Redesigning a minibinder against a DUF2344 protein

The target is a DUF2344 domain-containing protein from Planctomycetota.

Target sequence: MKLFERAIRRAGISVKMSEGFNPRPKIAYPLALPVGIKGIDEKLEMELCEWMQVSEIETRLKRQLPENIQITSIEPISSQVKSSVKDVTYVVKPKKGKMPEAGKTEELLSKNVINSQRKGKKLAFNIRPSINGITTNSQYIDLELKMTPEGMARPEEVLSHLGLQAGKDYEISEIVRKRVNLTSSPKAAC

Starting binder sequence: KEEIIKILREMLKIIERLIEESAGNPELTRKFKNLYNDVKSMLLMVQEGKIDSQRQRIRITIQ

All structures and binding outcomes here are computed predictions, not measurements.

1. The first candidate puts arginine in place of Met42, which sits on the binder's second helix against target Trp51. Does predicted binding go down? Result: Yes, it goes down. Arginine still reaches Trp51, but its charged tip probably suits the aromatic ring less well than nonpolar methionine. The starting design remains the baseline, the best design so far.

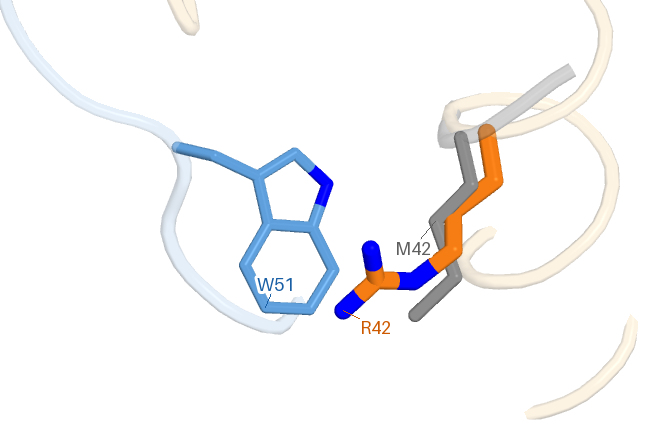
Arginine in place of Met42 beside target Trp51, with the old side chain gray, the new one orange and the target blue. Each close-up shows one of several predicted models, with close polar atoms joined by dashes; only those that persist from model to model count as bonds in the text.

2. This candidate has alanine in place of Asn37, glycine in place of Gln54 and leucine in place of Ile58. Originally, the helix asparagine hydrogen-bonds to target Ile74's backbone, the loop glutamine touches target Glu50, and the strand isoleucine meets target Met46, Ile57 and Ile74. Is predicted binding enhanced? Result: No, it is essentially unaltered. Alanine and leucine find other nonpolar partners, and glycine keeps a backbone bond to target Trp51, so losses and gains may balance.

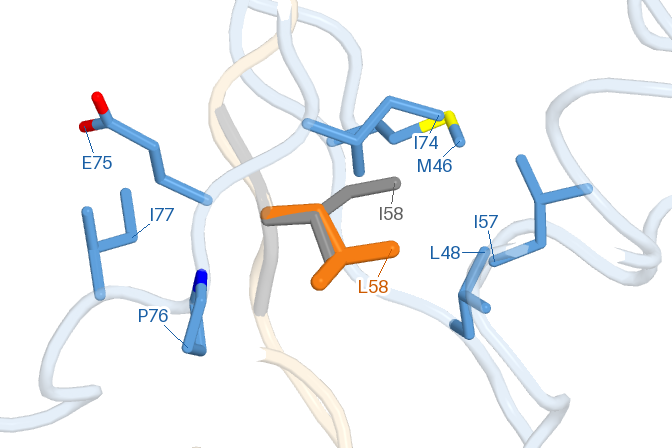
Leucine in place of Ile58, among target Met46, Leu48, Ile57 and Ile74.

3. Next comes leucine in place of Arg30, a second-helix residue that forms a salt bridge with target Glu58. Does this sacrifice predicted binding strength? Result: Yes, strength is lost. Leucine finds no lasting partner, suggesting that this position needs arginine's reach and positive charge.

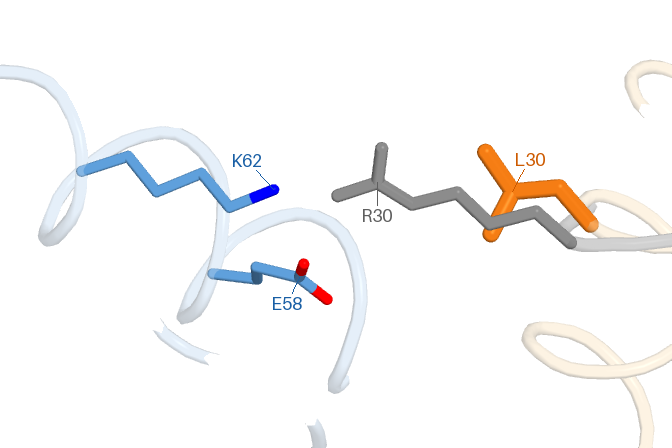
Leucine in place of Arg30, with target Glu58 and Lys62.

4. Alanine in place of Asn37 returns, with isoleucine in place of Leu44 and proline in place of Arg55. The helix leucine lies against target Pro76, Ile77 and Ser78, while the loop arginine pairs with target Glu47. Is this a predicted downgrade from the baseline? Result: Yes, a downgrade. Isoleucine keeps the same partners, but the salt bridge disappears, as does binder Gln54's backbone bond to target Trp51. Rigid proline may distort the loop, though it is not tested alone.

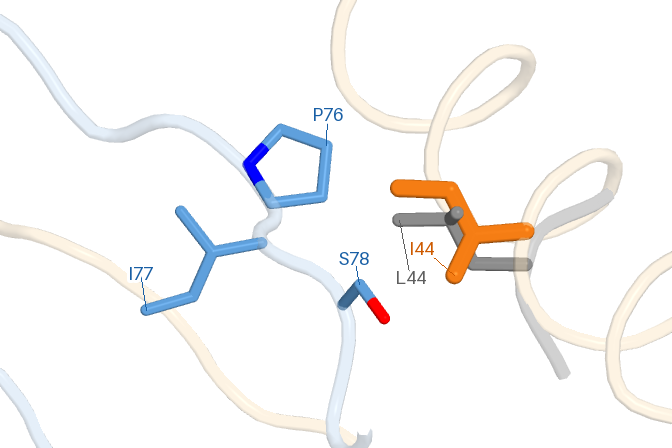
Isoleucine in place of Leu44, beside target Pro76, Ile77 and Ser78.

5. Now leucine in place of Ile58 stands alone, where the binder's strand pairs with the backbone of target Met46 among nonpolar side chains. Does modelled binding drop? Result: No, it stays level. The pairing survives, and leucine trades side-chain contact with target Met46 and Ile57 for Leu48 and Pro76. The pocket seems to accept either shape.

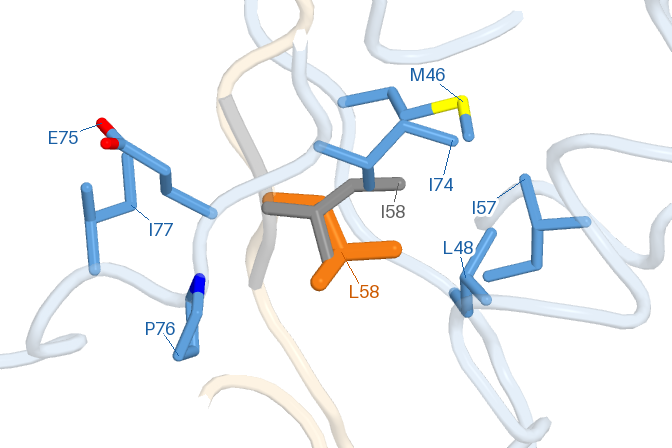
Leucine in place of Ile58, with target Met46, Leu48, Ile74 and Pro76.

6. Alanine in place of Asn37 also gets a solo test, removing an amide side chain that bonds to target Ile74 and touches target Pro76. Is computed binding enhanced? Result: No, it is about the same. Alanine rests on target Val54 instead, so the hydrogen bond appears dispensable.

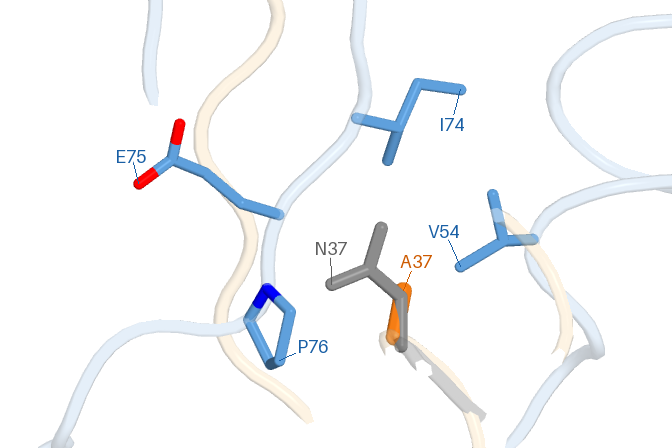
Alanine in place of Asn37, near target Val54, Ile74 and Pro76.

7. This candidate carries alanine in place of Glu48, asparagine in place of Arg55 and tryptophan in place of Gln56. The helix glutamate hydrogen-bonds to target Ser78 and Ser79, the arginine pairs with target Glu47, and the strand glutamine nestles against target Leu48 and Trp51. Is predicted strength sacrificed? Result: Yes, heavily. No reliable bound arrangement emerges, so new contacts cannot be read. Lost polar bonds and tryptophan's bulk are both plausible causes.

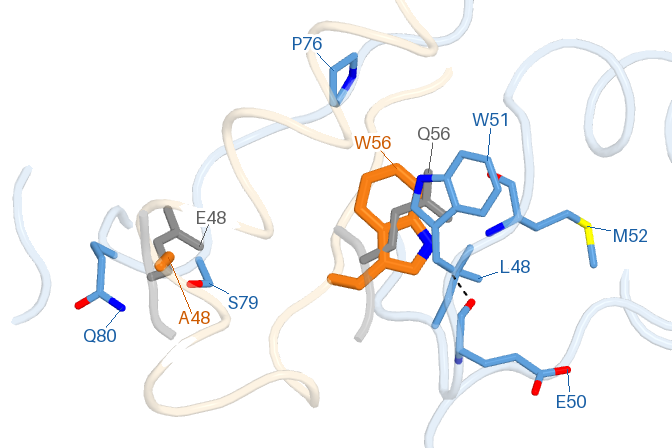
Tryptophan in place of Gln56 and alanine in place of Glu48, with target Leu48, Trp51, Ser79 and Gln80.

8. Here the loop has aspartate in place of Gln54, which touches target Glu50 and bonds to target Trp51 through its backbone. Should we expect a downgrade? Result: Yes, predicted binding is weaker. Aspartate only grazes target Cys49 and Glu50, and the backbone bond goes. Repulsion from the acidic Glu50 is a likely reason.

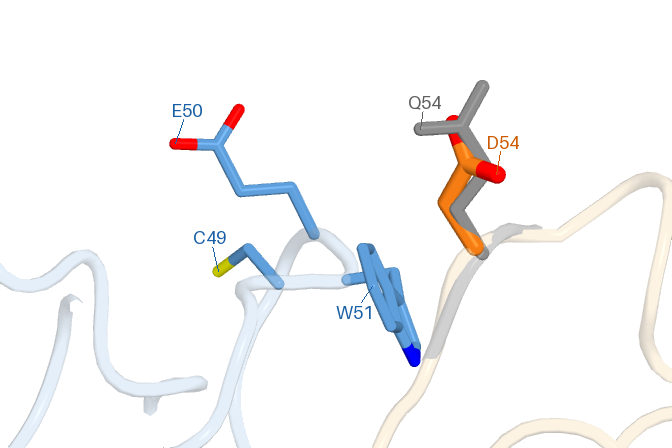
Aspartate in place of Gln54, beside target Cys49, Glu50 and Trp51.

9. Next are alanine in place of Met42, serine in place of Glu48 and tyrosine in place of Gln63, at the strand's end. The old residues' target partners include Trp51, Ser79 and Ile40, respectively. Does predicted binding fall? Result: Yes, it falls. The binder's placement becomes uncertain. Shortening two helix side chains may loosen its hold, but the tyrosine could also contribute.

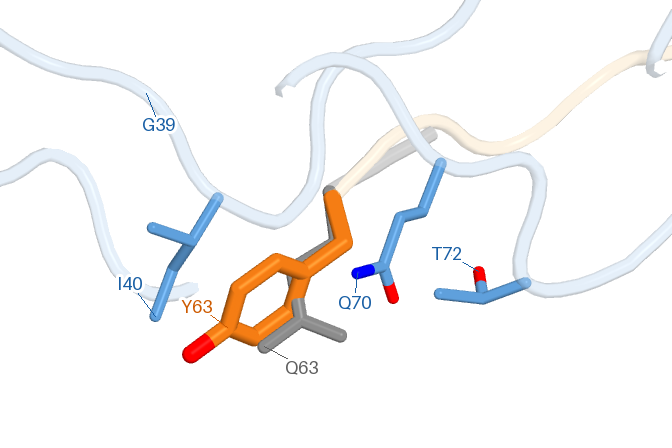
Tyrosine in place of Gln63, near target Ile40, Gln70 and Thr72.

10. The strand now takes glutamate in place of Ile58, asparagine in place of Thr61 and methionine in place of Gln63. The isoleucine fills the nonpolar pocket, the threonine bonds to target Thr72 and Ser73, and the glutamine touches target Ile40. Is modelled binding enhanced? Result: No, it is diminished. The complex is too uncertain to inspect. Burying a charge in the pocket is a reasonable suspect, although no change is isolated.

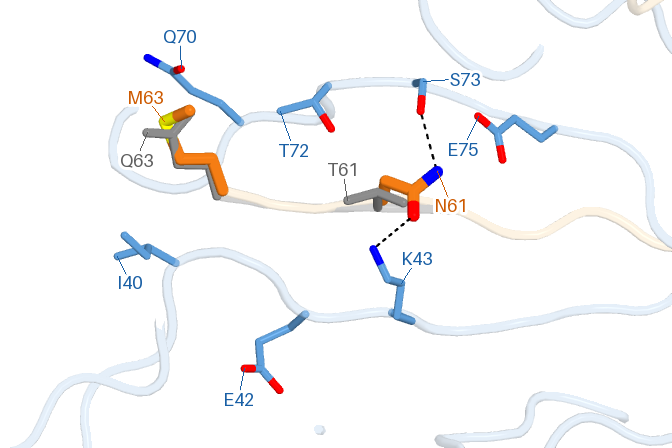
Asparagine in place of Thr61 and methionine in place of Gln63, with target Ile40, Lys43, Thr72 and Ser73.

11. This candidate combines threonine in place of Ser53, glycine in place of Gln54 and asparagine in place of Gln63. The loop serine brushes target Cys49, while the glutamines touch target Glu50 and Ile40, respectively. Does this cost predicted strength? Result: No, strength improves greatly, and all three changes enter the baseline. Glycine and asparagine keep their backbone bonds, and binder Arg55 and Ile58 gain contact with target Cys49 and Leu48. A more flexible loop may settle better, but the same glycine brings no gain in candidate 2, so credit belongs to the combination.

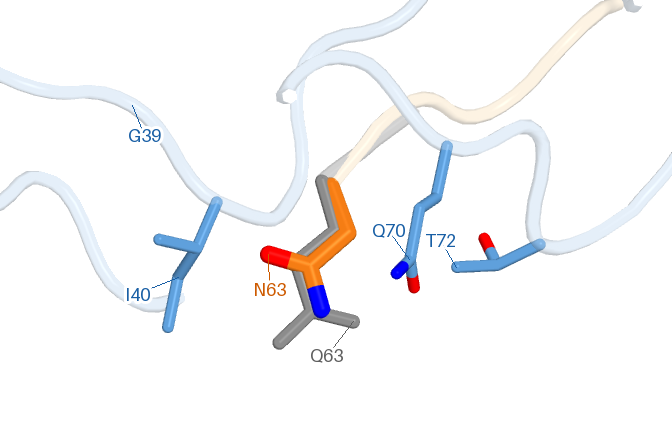
Asparagine in place of Gln63, near target Ile40, Gln70 and Thr72.

12. Onto that baseline go serine in place of Asp38, leucine in place of Ile58 and threonine in place of Ile62. The helix aspartate lies against target Trp51, Gln53 and Val54, while the strand isoleucines meet the pocket and target Phe4, respectively. Is this a predicted downgrade? Result: No, an upgrade, and all three carry forward. Serine hydrogen-bonds with target Trp51 and Val54, threonine adds contact with target Ile69, and binder Arg30 and Asn34 gain hydrogen bonds. The helix may sit better with a small neutral residue, though serine's share is unknown.

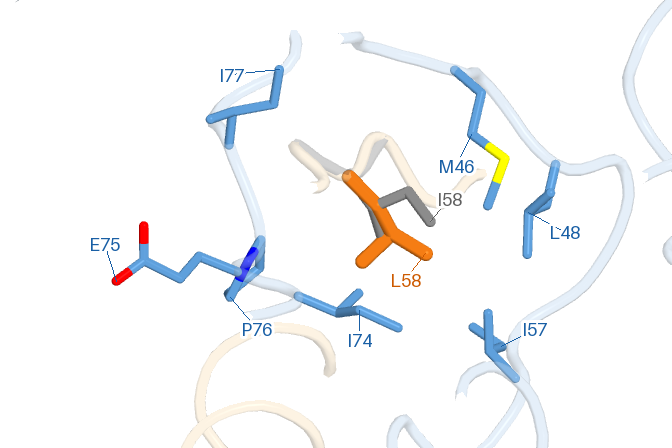
Leucine in place of Ile58, among target Met46, Leu48, Ile74 and Pro76.

13. Now come lysine in place of Glu48, aspartate in place of Gln56 and isoleucine in place of Asn63. The glutamate bonds to target Ser78 and Ser79, the glutamine to target Met52's backbone, and the asparagine's backbone to target Gln70. Does computed binding go down? Result: Yes, sharply. The binder has no dependable placement. As in candidate 7, binder Glu48 and Gln56 are both replaced, hinting that at least one is important.

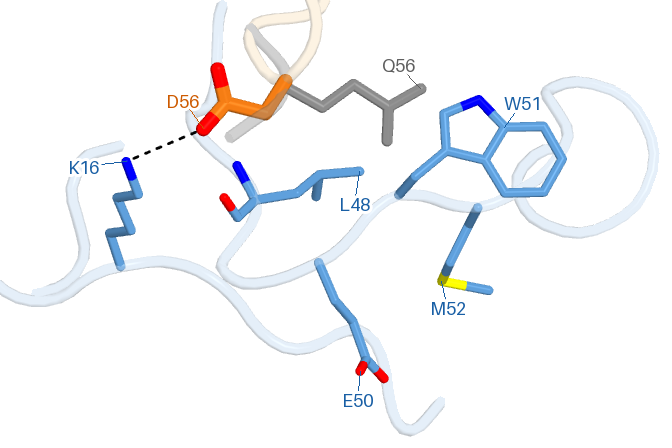
Aspartate in place of Gln56, with target Leu48, Glu50, Trp51 and Met52.

14. This candidate has alanine in place of Ser41, methionine in place of Leu44 and alanine in place of Arg59. Both helix residues touch target Pro76, while the strand arginine pairs with target Glu45 and bonds to target Ser83. Is predicted binding enhanced? Result: No, it weakens. Both new helix residues keep their partners, but the arginine's salt bridge and side-chain hydrogen bond vanish, making that loss the likeliest cause.

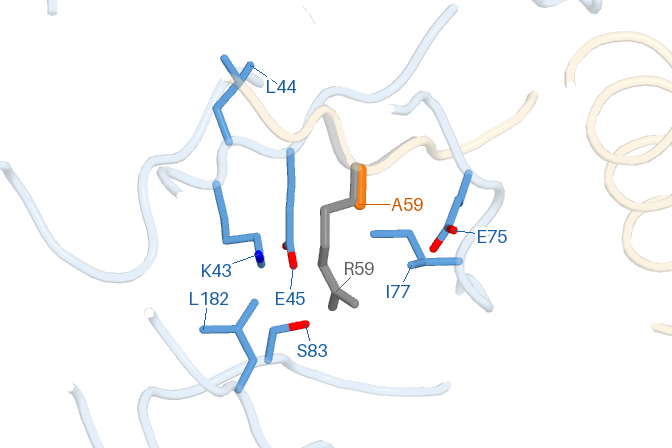
Alanine in place of Arg59, near target Glu45, Ile77, Ser83 and Leu182.

15. Next are tyrosine in place of Glu48, glutamate in place of Arg55 and tryptophan in place of Thr61. On the target, the old glutamate bonds to Ser78 and Ser79, the arginine to Glu47, and the threonine to Lys43 and Ser73. Is modelled strength sacrificed? Result: Yes, it is. The new glutamate forms a salt bridge with target Lys16, but neither aromatic residue reproduces the old side-chain hydrogen bonds, which probably outweighs that gain.

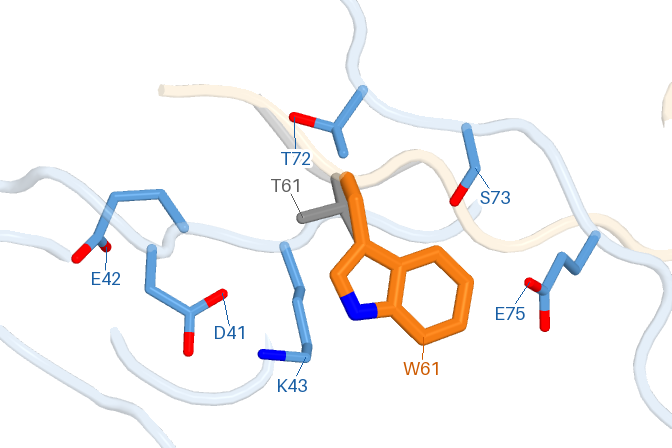
Tryptophan in place of Thr61, beside target Lys43, Ser73 and Glu75.

16. Here the only change is methionine in place of Lys1, at the binder's tip, which has no persistent target contact. Should this count as a predicted downgrade? Result: No, it is an upgrade and joins the baseline. Methionine finds no stable partner either. Binder Ser41 regains a hydrogen bond to target Trp51, but the contacts do not explain how this change helps.

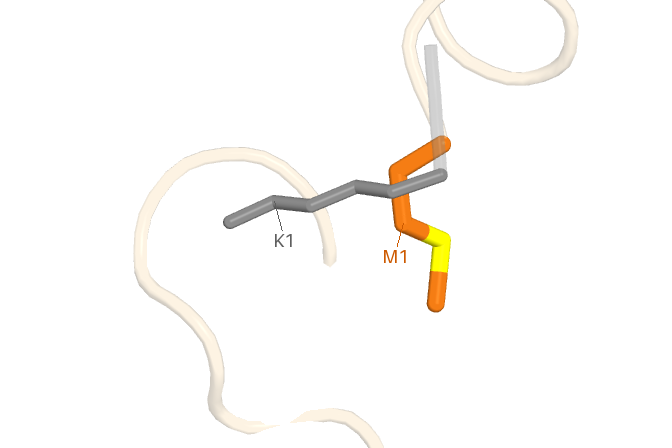
Methionine in place of Lys1, with no target residue close enough to draw.

17. This candidate uses lysine in place of Arg9, alanine in place of Asn37 and arginine in place of Met42. The first-helix Arg9 has no regular target partner, the asparagine touches target Val54, Glu75 and Pro76, and the methionine meets target Trp51. Does predicted binding decline? Result: Yes, steeply. Alanine retains only Val54, and binder Ser38 and Leu58 lose some packing. Arginine beside Trp51 is the leading suspect, given candidate 1, but may not explain the whole drop.

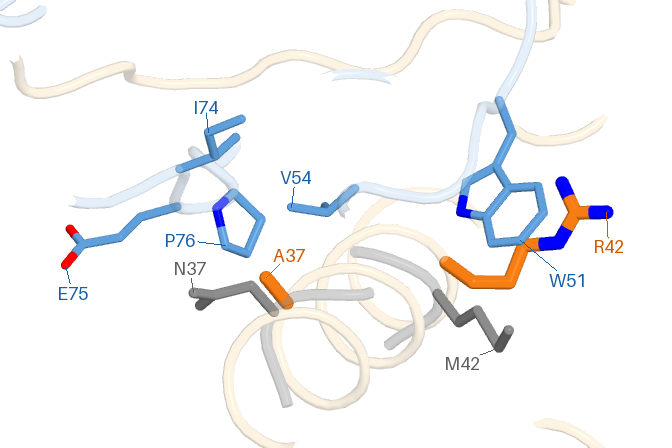
Alanine in place of Asn37 and arginine in place of Met42, with target Trp51, Val54 and Pro76.

18. The strand takes serine in place of Arg57, which pairs with target Glu45, bonds to the backbones of target Ser78 and Val81, and lies near target Lys187. Is computed binding enhanced? Result: No, it is essentially unchanged, and the baseline stands. Serine keeps only the backbone pairing and contact with target Ile77. Relief from repulsion by Lys187 may offset the lost bonds.

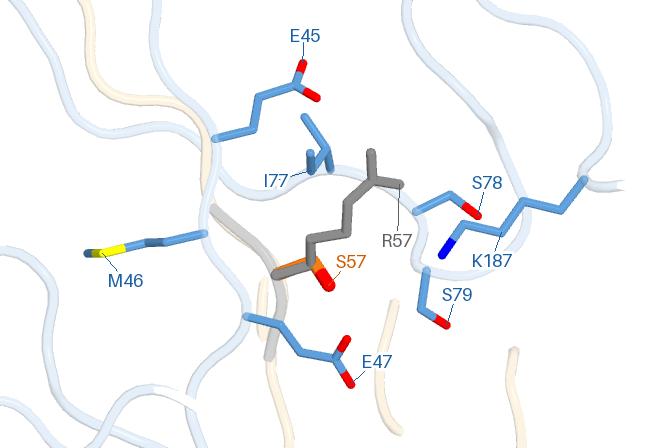
Serine in place of Arg57, near target Glu45, Ile77 and Lys187.

The best design is candidate 16, predicted to bind far better than the start. It carries Met1, Ser38, Thr53, Gly54, Leu58, Thr62 and Asn63.

Final binder sequence: MEEIIKILREMLKIIERLIEESAGNPELTRKFKNLYNSVKSMLLMVQEGKIDTGRQRLRITTN

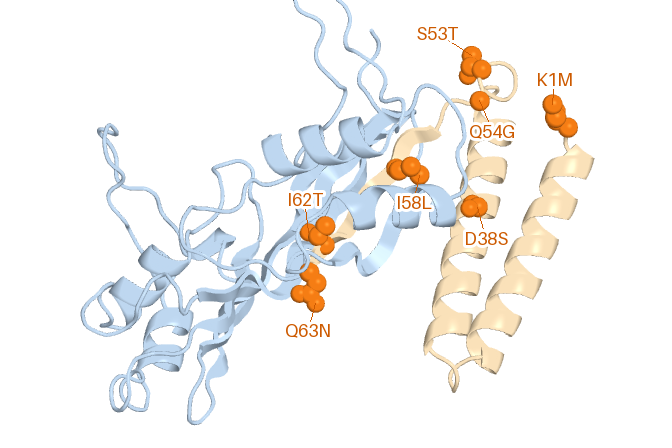
The final complex, with the target pale blue, the binder pale orange and side chains that differ from the start as orange spheres.

The predictions favor a binder whose strand, residues 56 to 63, pairs with the target's backbone while a helix covers target Trp51 and Pro76. Along that strand, they favor isoleucine or leucine at 58, with the untested Ile60 also meeting nonpolar target residues. Grouped changes suggest keeping the hydrogen-bonding Gln56 and Thr61, plus Arg59 opposite target Glu45.

On the binder's helix, they favor positive Arg30 facing target Glu58, nonpolar Met42 on target Trp51, and probably Glu48 for bonding to target Ser78 and Ser79. Positions 37 and 57 each tolerate a smaller side chain, while Ser38 and Gly54 belong to favorable combinations. Avoid leucine at binder position 30, arginine at 42 and aspartate at 54 and, on less direct evidence, proline at 55, a charge at 58 and bulky aromatics at 56 or 61.